# Designing a nanobody against DNA polymerase III subunit chi

The target was DNA polymerase III subunit chi from Oceanospirillaceae: MLAYLPSQQRRQRGHIQAATDVLAARLSHHVASTLELVVCRFSRRPPVTRVNFYILGDTQESARLQFACRLIQQAVTRQKCDVLVQVDDEAQARALDELLWVFQPDAFVPHALLDPSGSIEEAPVHIGWHNDPGPHHQLLVNLSTQLPAFFARFERLSEVVVQQQDVLHYTREHYRHLRDRGYPITDHDMR

The starting nanobody, numbered sequentially like the target, was: QVQLQESGGGLVQAGGSLRLSCAASGRTDDIDVMGWFRQAPGKEREFVAAIMLKSGSTKYVDSVKGRFTISRDNSKNTVYLEMNSLKPEDTAVYYCGAVQLRWSKDSEFDIDRYWGQGTQVTVSS

Predicted structure:
Amino acid sequence: MLAYLPSQQRRQRGHIQAATDVLAARLSHHVASTLELVVCRFSRRPPVTRVNFYILGDTQESARLQFACRLIQQAVTRQKCDVLVQVDDEAQARALDELLWVFQPDAFVPHALLDPSGSIEEAPVHIGWHNDPGPHHQLLVNLSTQLPAFFARFERLSEVVVQQQDVLHYTREHYRHLRDRGYPITDHDMR
Amino acid sequence: QVQLQESGGGLVQAGGSLRLSCAASGRTDDIDVMGWFRQAPGKEREFVAAIMLKSGSTKYVDSVKGRFTISRDNSKNTVYLEMNSLKPEDTAVYYCGAVQLRWSKDSEFDIDRYWGQGTQVTVSS
């Protein structure tokens, strides 16, 4: 058995809430004998993070960021997904914060920095650079040099790749790590 | 369904000041952010300022920092843009925008965006 979801999942989750209540009752009756078996029998495994790599022909970091902003906009406006965008540091976070306001004339995508020193501002998009994912759990857009330790808490992970040596190097490391652990990866070759 | 009504535009000499207002009406619950965009003749609409209505956090494009101030009233249905030290390059139609978010469990949401009709600001040299 593995990580689990409770939550207002996709409607197609079959509304496992009732099954969750049954599992809770069964756990109450088991004197520690088949606790894990009851969960296994009725529960579904938590969704495994689905991974997407977007492989661009562009060589510049600016093209990578522009594409990421388009992904974020589509996720929020069309898919109604919350988003965490992970970057390496505060300077990168502030640059992306500004870009999201202006990357298209009428984007108007609400977003906020996930500032560790303040209260979490409510927005569909957070931009973070710490080892704390905040409250979002649907889409992680990773632009950082590291694969965040918390990535598996998200339903989807997106990586954006440009033809720059450093980006190629660390995104290939992320790819290998994810592949070796059996995550479902879709490659979007857009070169 | 949200309607946005801008007011406060007009003609002003360089160095002068104007205050724009944007009143939201209709189903104004759950408006998350309001802001101002502008469009000069022959140019694309550009971001000017935004305010997150719950937190009061503000954002500005660099060209207006220190000169413009966005604010909200206690009702959260009206936002203002105080425009000081106006320059001819600030001449544009100013549009109010709003984003309405309705959160449900597990961070799911619905989102709608609204625009006003615009108000003309002309800064003469």

All structures were computer models, and the effects on binding were predicted from them rather than measured.

## Variant 1: Val99Ile and Lys105Tyr

With Val99Ile and Lys105Tyr in CDR3, the nanobody was predicted to bind far worse than the starting design, which served as the reference. Val99 had rested against the target's Phe108 and Pro110, while Lys105 had no consistent partner. Isoleucine may have crowded a snug site, but the variant had no reliable binding pose in which to check. Neither substitution was kept.

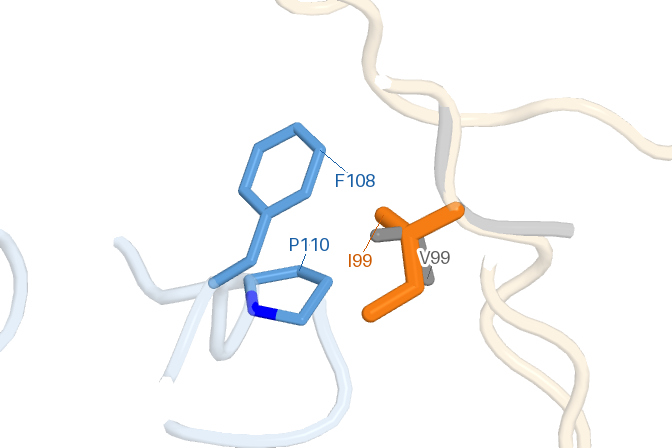
Val99Ile near the target's Phe108 and Pro110, with the variant overlaid on the earlier pose, the old side chain gray, the new one orange and target residues blue. Only one of the repeated predictions is pictured each time, with dashes for its possible hydrogen bonds; the text counts only contacts that most of the models share.

## Variant 2: Lys105Tyr and Glu108Thr

Pairing Lys105Tyr with Glu108Thr was predicted to be very harmful. Neither original CDR3 residue had held a steady contact with the target, yet the modelled placement became uncertain, so the contacts offered no explanation. The reference stood.

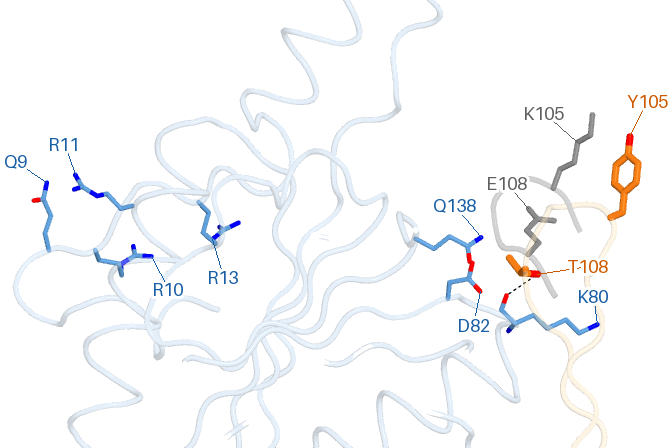
Glu108Thr and Lys105Tyr, with target residues including Arg10, Lys80, Asp82 and Gln138.

## Variant 3: Lys105Arg and Ile111Glu

The variant carrying Lys105Arg and Ile111Glu was expected to be a much weaker binder and was dropped. The nanobody's Ile111 had lain against Val76 and Lys80 of the target, and no dependable pose emerged after the change. Putting a carboxylate beside a valine could have been costly, although the arginine may also have contributed.

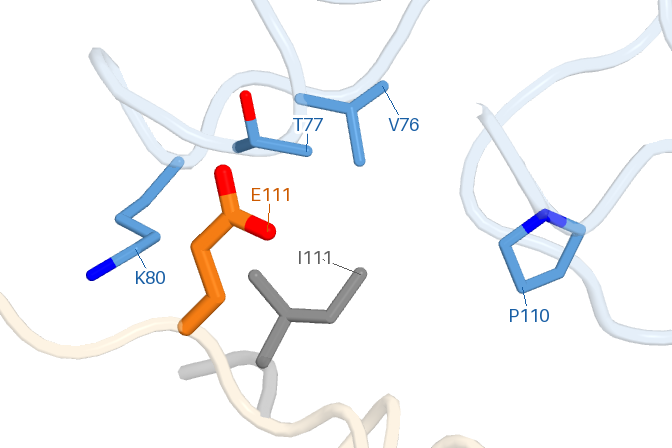
Ile111Glu near the target's Val76, Thr77, Lys80 and Pro110, with the variant overlaid on the earlier pose.

## Variant 4: Met52Tyr and Trp103Arg

Met52Tyr in CDR2 and Trp103Arg in CDR3 were together predicted to be helpful. Tyr52 kept methionine's packing against the target's Glu121 and added a hydrogen bond to the backbone of His111. Trp103 had hydrogen-bonded to the target's Glu122 and covered Glu122 through Pro124, whereas arginine formed a salt bridge with Asp82.

The nanobody's Ser55 stopped packing against Glu121, and its Leu101 and Phe109 eased off Pro124. The new polar contacts apparently outweighed these losses, though neither substitution could be credited alone. This variant became the reference.

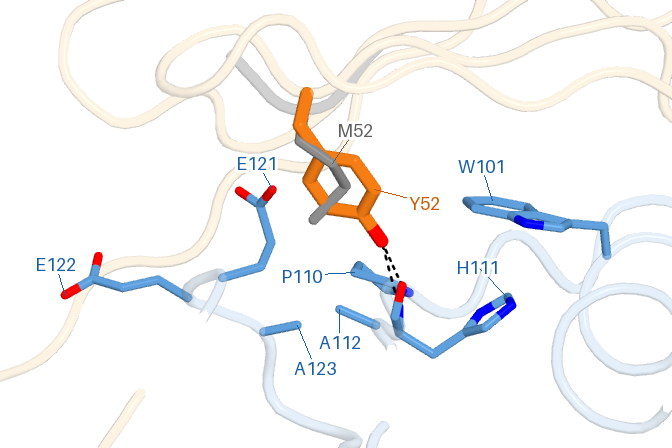
Met52Tyr among target residues including Trp101, His111 and Glu121.

## Variant 5: Gly97Leu and Leu101Lys

After Gly97Leu and Leu101Lys, the nanobody was predicted to bind much worse. Gly97 had only grazed the target's Phe108, and Leu101 its Pro124. The variant found no convincing pose, perhaps because leucine needed room that glycine had left free at the base of CDR3. Both were discarded.

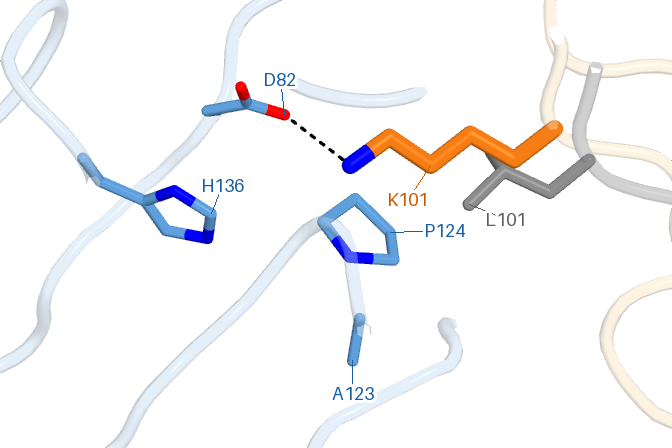
Leu101Lys with the target's Asp82, Ala123, Pro124 and His136.

## Variant 6: Val33Thr and Asp110Asn

Val33Thr in CDR1, combined with Asp110Asn in CDR3, was expected to give a weaker binder. Threonine still met the target's Phe108 and Pro110, but brought a hydroxyl to a hydrophobic surface. Asn110, like the aspartate, only brushed the target's Lys80, now without a complementary charge. Either could have mattered, and the reference was unchanged.

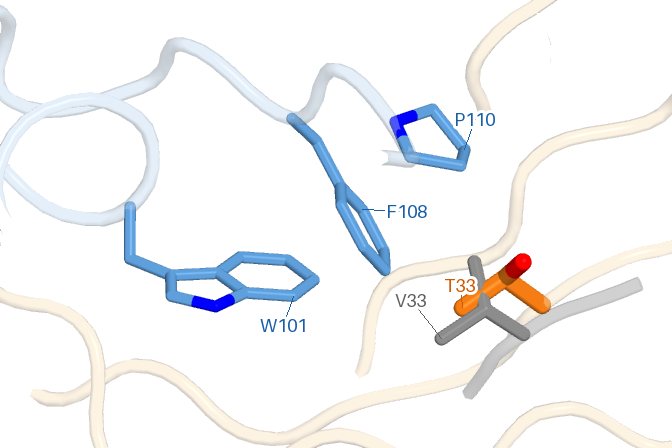
Val33Thr beside the target's Trp101, Phe108 and Pro110.

## Variant 7: Gly35Thr and Leu101Arg

Gly35Thr in CDR1 and Leu101Arg in CDR3 were predicted to be strongly harmful, despite adding contacts. Where glycine had skimmed the target's Phe108, threonine pressed on both that ring and Trp101. Arg101 packed against the target's Pro124 and formed a salt bridge with Asp82. Crowding at position 35, or competition with the nanobody's Arg103 for Asp82, might explain the result. The pair was rejected.

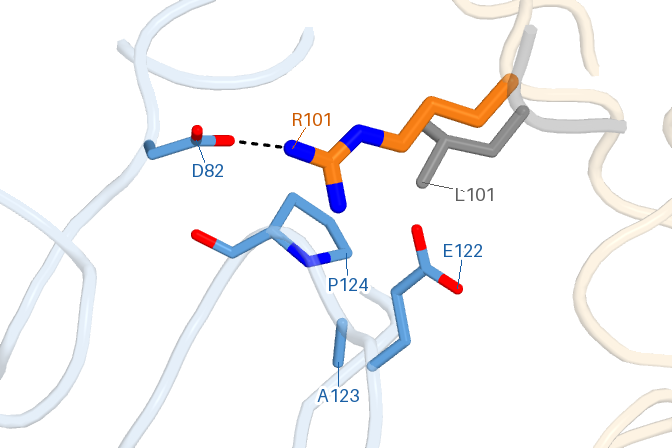
Leu101Arg with the target's Asp82, Glu122, Ala123 and Pro124.

## Variant 8: Tyr52Leu and Phe109Trp

A much weaker binder was expected from Tyr52Leu with Phe109Trp. Leu52 touched the target's Trp101 and Glu121 but could not make tyrosine's hydrogen bond to His111. In CDR3, Trp109 left the target's Val76 and Cys81, lying instead on Asp82, Ala123 and Pro124 with a main-chain hydrogen bond to Lys80. The nanobody's Leu101 also regained Pro124. These gains seemingly failed to cover the losses, and the reference remained.

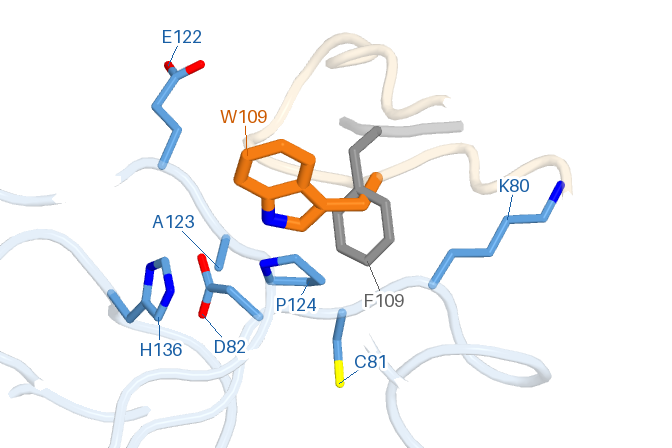
Phe109Trp near target residues including Lys80, Asp82 and Pro124, with the old binder overlaid on the new pose.

## Variant 9: Arg103Val and Phe109His

With Arg103Val and Phe109His, the design was predicted to bind far worse and was set aside. Valine touched the target's Lys80 but gave up the Asp82 salt bridge. Histidine held none of phenylalanine's contacts with Val76 and Lys80 through Asp82. Although the nanobody's Leu101 reached the target's Pro124, the pose shifted, suggesting that the replaced residues had helped anchor CDR3.

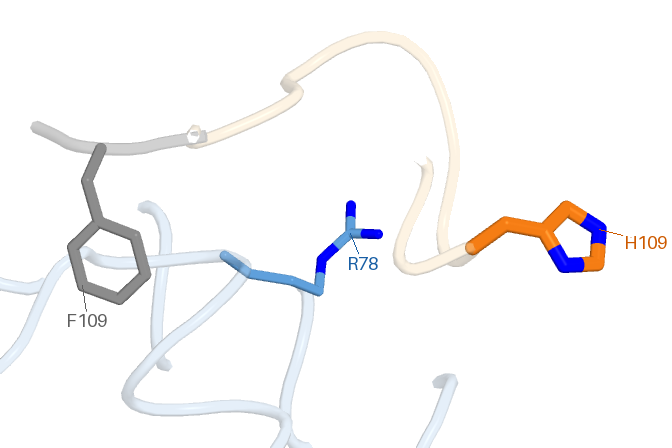
Phe109His and the target's Arg78, with the old binder overlaid on the new pose.

## Variant 10: Ala50Ser and Ser57His

The CDR2 substitutions Ala50Ser and Ser57His were predicted to be very harmful. Ser50 stayed against the target's Trp101, placing a polar group by its ring, while His57 lost serine's hydrogen bond to Glu121 and hardly reached it. Both changes plausibly cost something, and renewed packing of the nanobody's Phe109 on Pro124 did not compensate. Neither was retained.

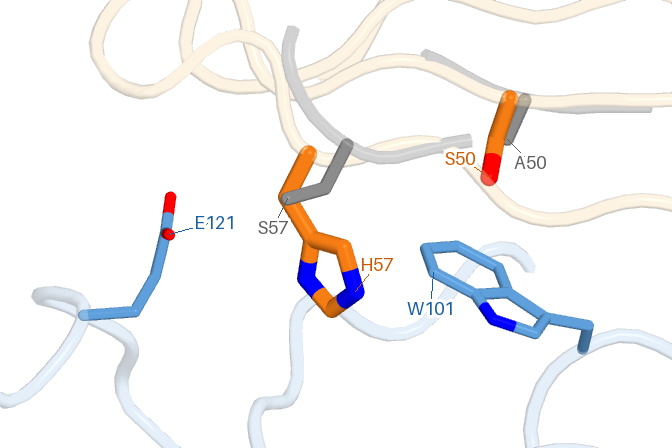
Ala50Ser and Ser57His with the target's Trp101 and Glu121.

## Variant 11: Asp32Arg and Ala50Lys

Introducing Asp32Arg in CDR1 and Ala50Lys in CDR2 gave what was expected to be a far weaker binder. Asp32 had only light contact with the target's Pro110 and Glu122, but Ala50 had sat directly on Trp101. A long, charged lysine may not have fitted there, though the lack of a trustworthy pose left this uncertain. The reference held.

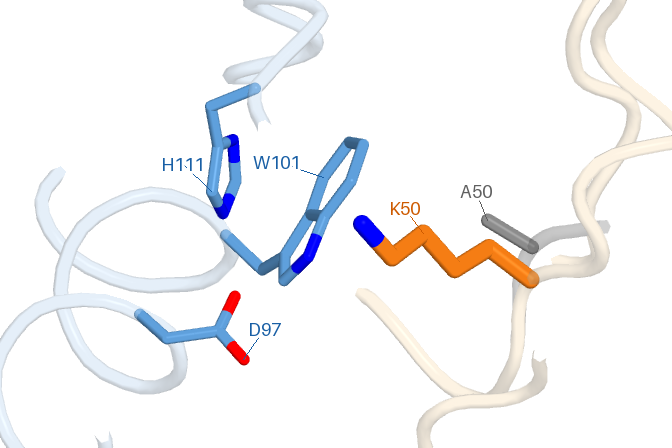
Ala50Lys near the target's Asp97, Trp101 and His111.

## Variant 12: Glu108Asn and Phe109Pro

With Glu108Asn and Phe109Pro in CDR3, the nanobody was predicted to bind better. Asn108 hydrogen-bonded to the target's Gln138, where glutamate had lacked a steady partner. Pro109 gave up Val76, kept Lys80, Cys81 and Asp82, and added Pro124. Its compact ring may have steadied the loop while preserving nonpolar contact, but the two effects were not separated. Both substitutions entered the new reference.

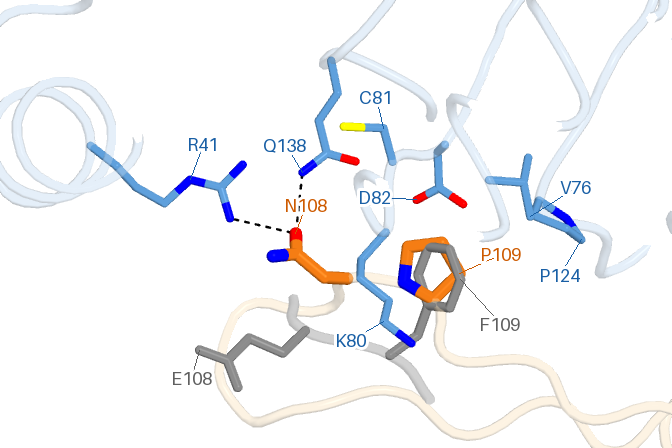
Phe109Pro and Glu108Asn with target residues including Lys80, Cys81, Asp82, Pro124 and Gln138.

## Variant 13: Val99Thr and Ile111Val

Val99Thr with Ile111Val was predicted to be harmful and was not adopted. Thr99 preserved the contacts with the target's Phe108 and Pro110. The shorter Val111 kept the target's Val76 but exchanged Thr77 for Pro110, while the nanobody's Leu101 picked up Pro124. Both substitutions reduced hydrophobic bulk, a possible reason for the decline.

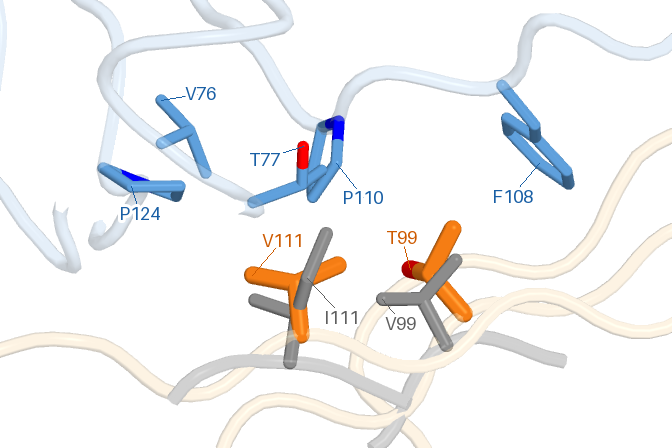
Ile111Val and Val99Thr with the target's Val76, Thr77, Phe108, Pro110 and Pro124.

## Variant 14: Val33Leu and Val99Thr

Val33Leu alongside Val99Thr was predicted to be harmless, ranking about level with the reference, which stayed. Both residues still touched the target's Phe108 and Pro110, and Leu33 also reached Trp101. Meanwhile, the nanobody's Ile111 lost Thr77 and its Arg113 stopped packing on Phe108. Either Thr99 was tolerable and Ile111Val explained the previous decline, or leucine offset its cost here.

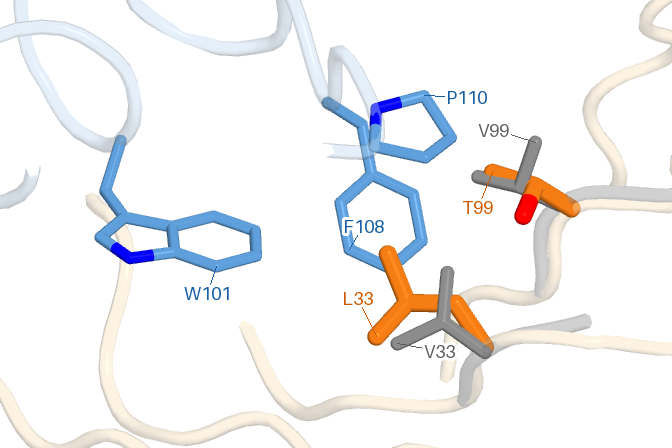
Val33Leu and Val99Thr against the target's Trp101, Phe108 and Pro110.

## Variant 15: Ser55Asn and Val99Ile

The combination of Ser55Asn and Val99Ile was expected to be a weaker binder and was not kept. In CDR2, Asn55 lost serine's hydrogen bond to the target's Glu121, and Tyr52 traded its packing there for Trp101. Ile99 retained valine's partners, Phe108 and Pro110. The loosened hold on Glu121 was a plausible cause, though isoleucine could not be cleared.

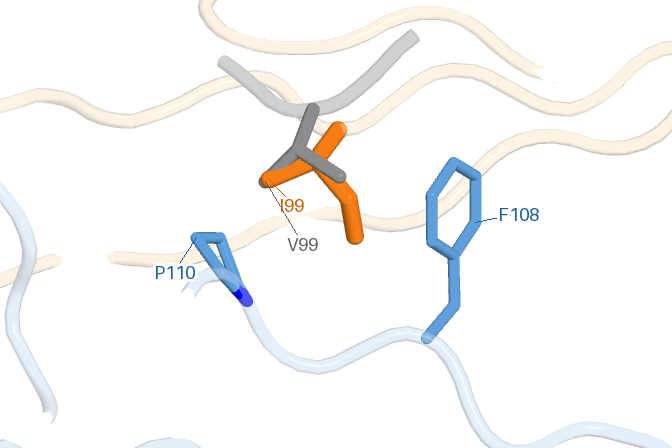
Val99Ile beside the target's Phe108 and Pro110.

## The resulting design

The best design was variant 12, carrying Met52Tyr, Trp103Arg, Glu108Asn and Phe109Pro. It had a confidently modelled interface and was predicted to bind far better than the starting nanobody.

Its sequence was: QVQLQESGGGLVQAGGSLRLSCAASGRTDDIDVMGWFRQAPGKEREFVAAIYLKSGSTKYVDSVKGRFTISRDNSKNTVYLEMNSLKPEDTAVYYCGAVQLRRSKDSNPDIDRYWGQGTQVTVSS

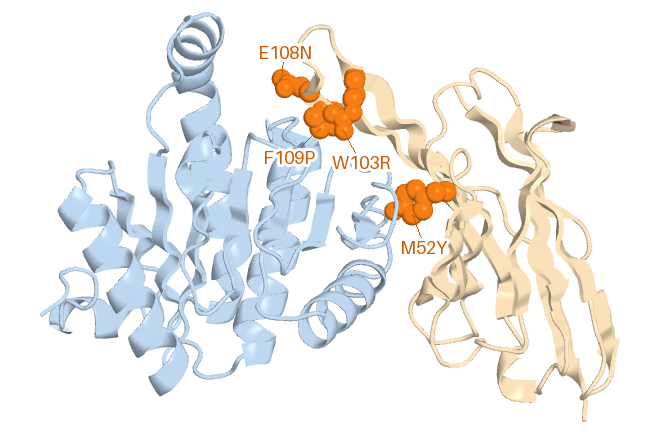
The whole final complex, with the target pale blue, the binder pale orange and side chains that differ from the start as orange spheres.

## What this target wants from a binder

The predictions favored hydrophobic cover for the target's Trp101, Phe108 and Pro110. The nanobody's Val33 and Val99 lay on Phe108 and Pro110, with Phe37, Arg113 and Trp115 also against Phe108. Its Phe47, Ala50 and Lys59 met Trp101, and Lys59 paired with the target's Asp97.

Around this patch, they favored well-placed polar groups: Tyr52 for the target's His111 backbone, small serines at 55 and 57 for Glu121, and Asn108 for Gln138. In the final model, the nanobody's Arg103 formed salt bridges with Asp82 and Glu122, and its Asp110 with Lys80. Compact Pro109 suited the target's Lys80 to Asp82 loop, and hydrophobic Ile111 suited Val76 and Thr77.

The predictions argued against enlarging the nanobody's Gly35, Ala50 or Gly97, putting charge at 101 or 111, replacing Lys105, or giving up the CDR2 hydrogen bonds. Because substitutions always came in pairs, these cautions remained inferences, and extra contacts alone did not guarantee better predicted binding.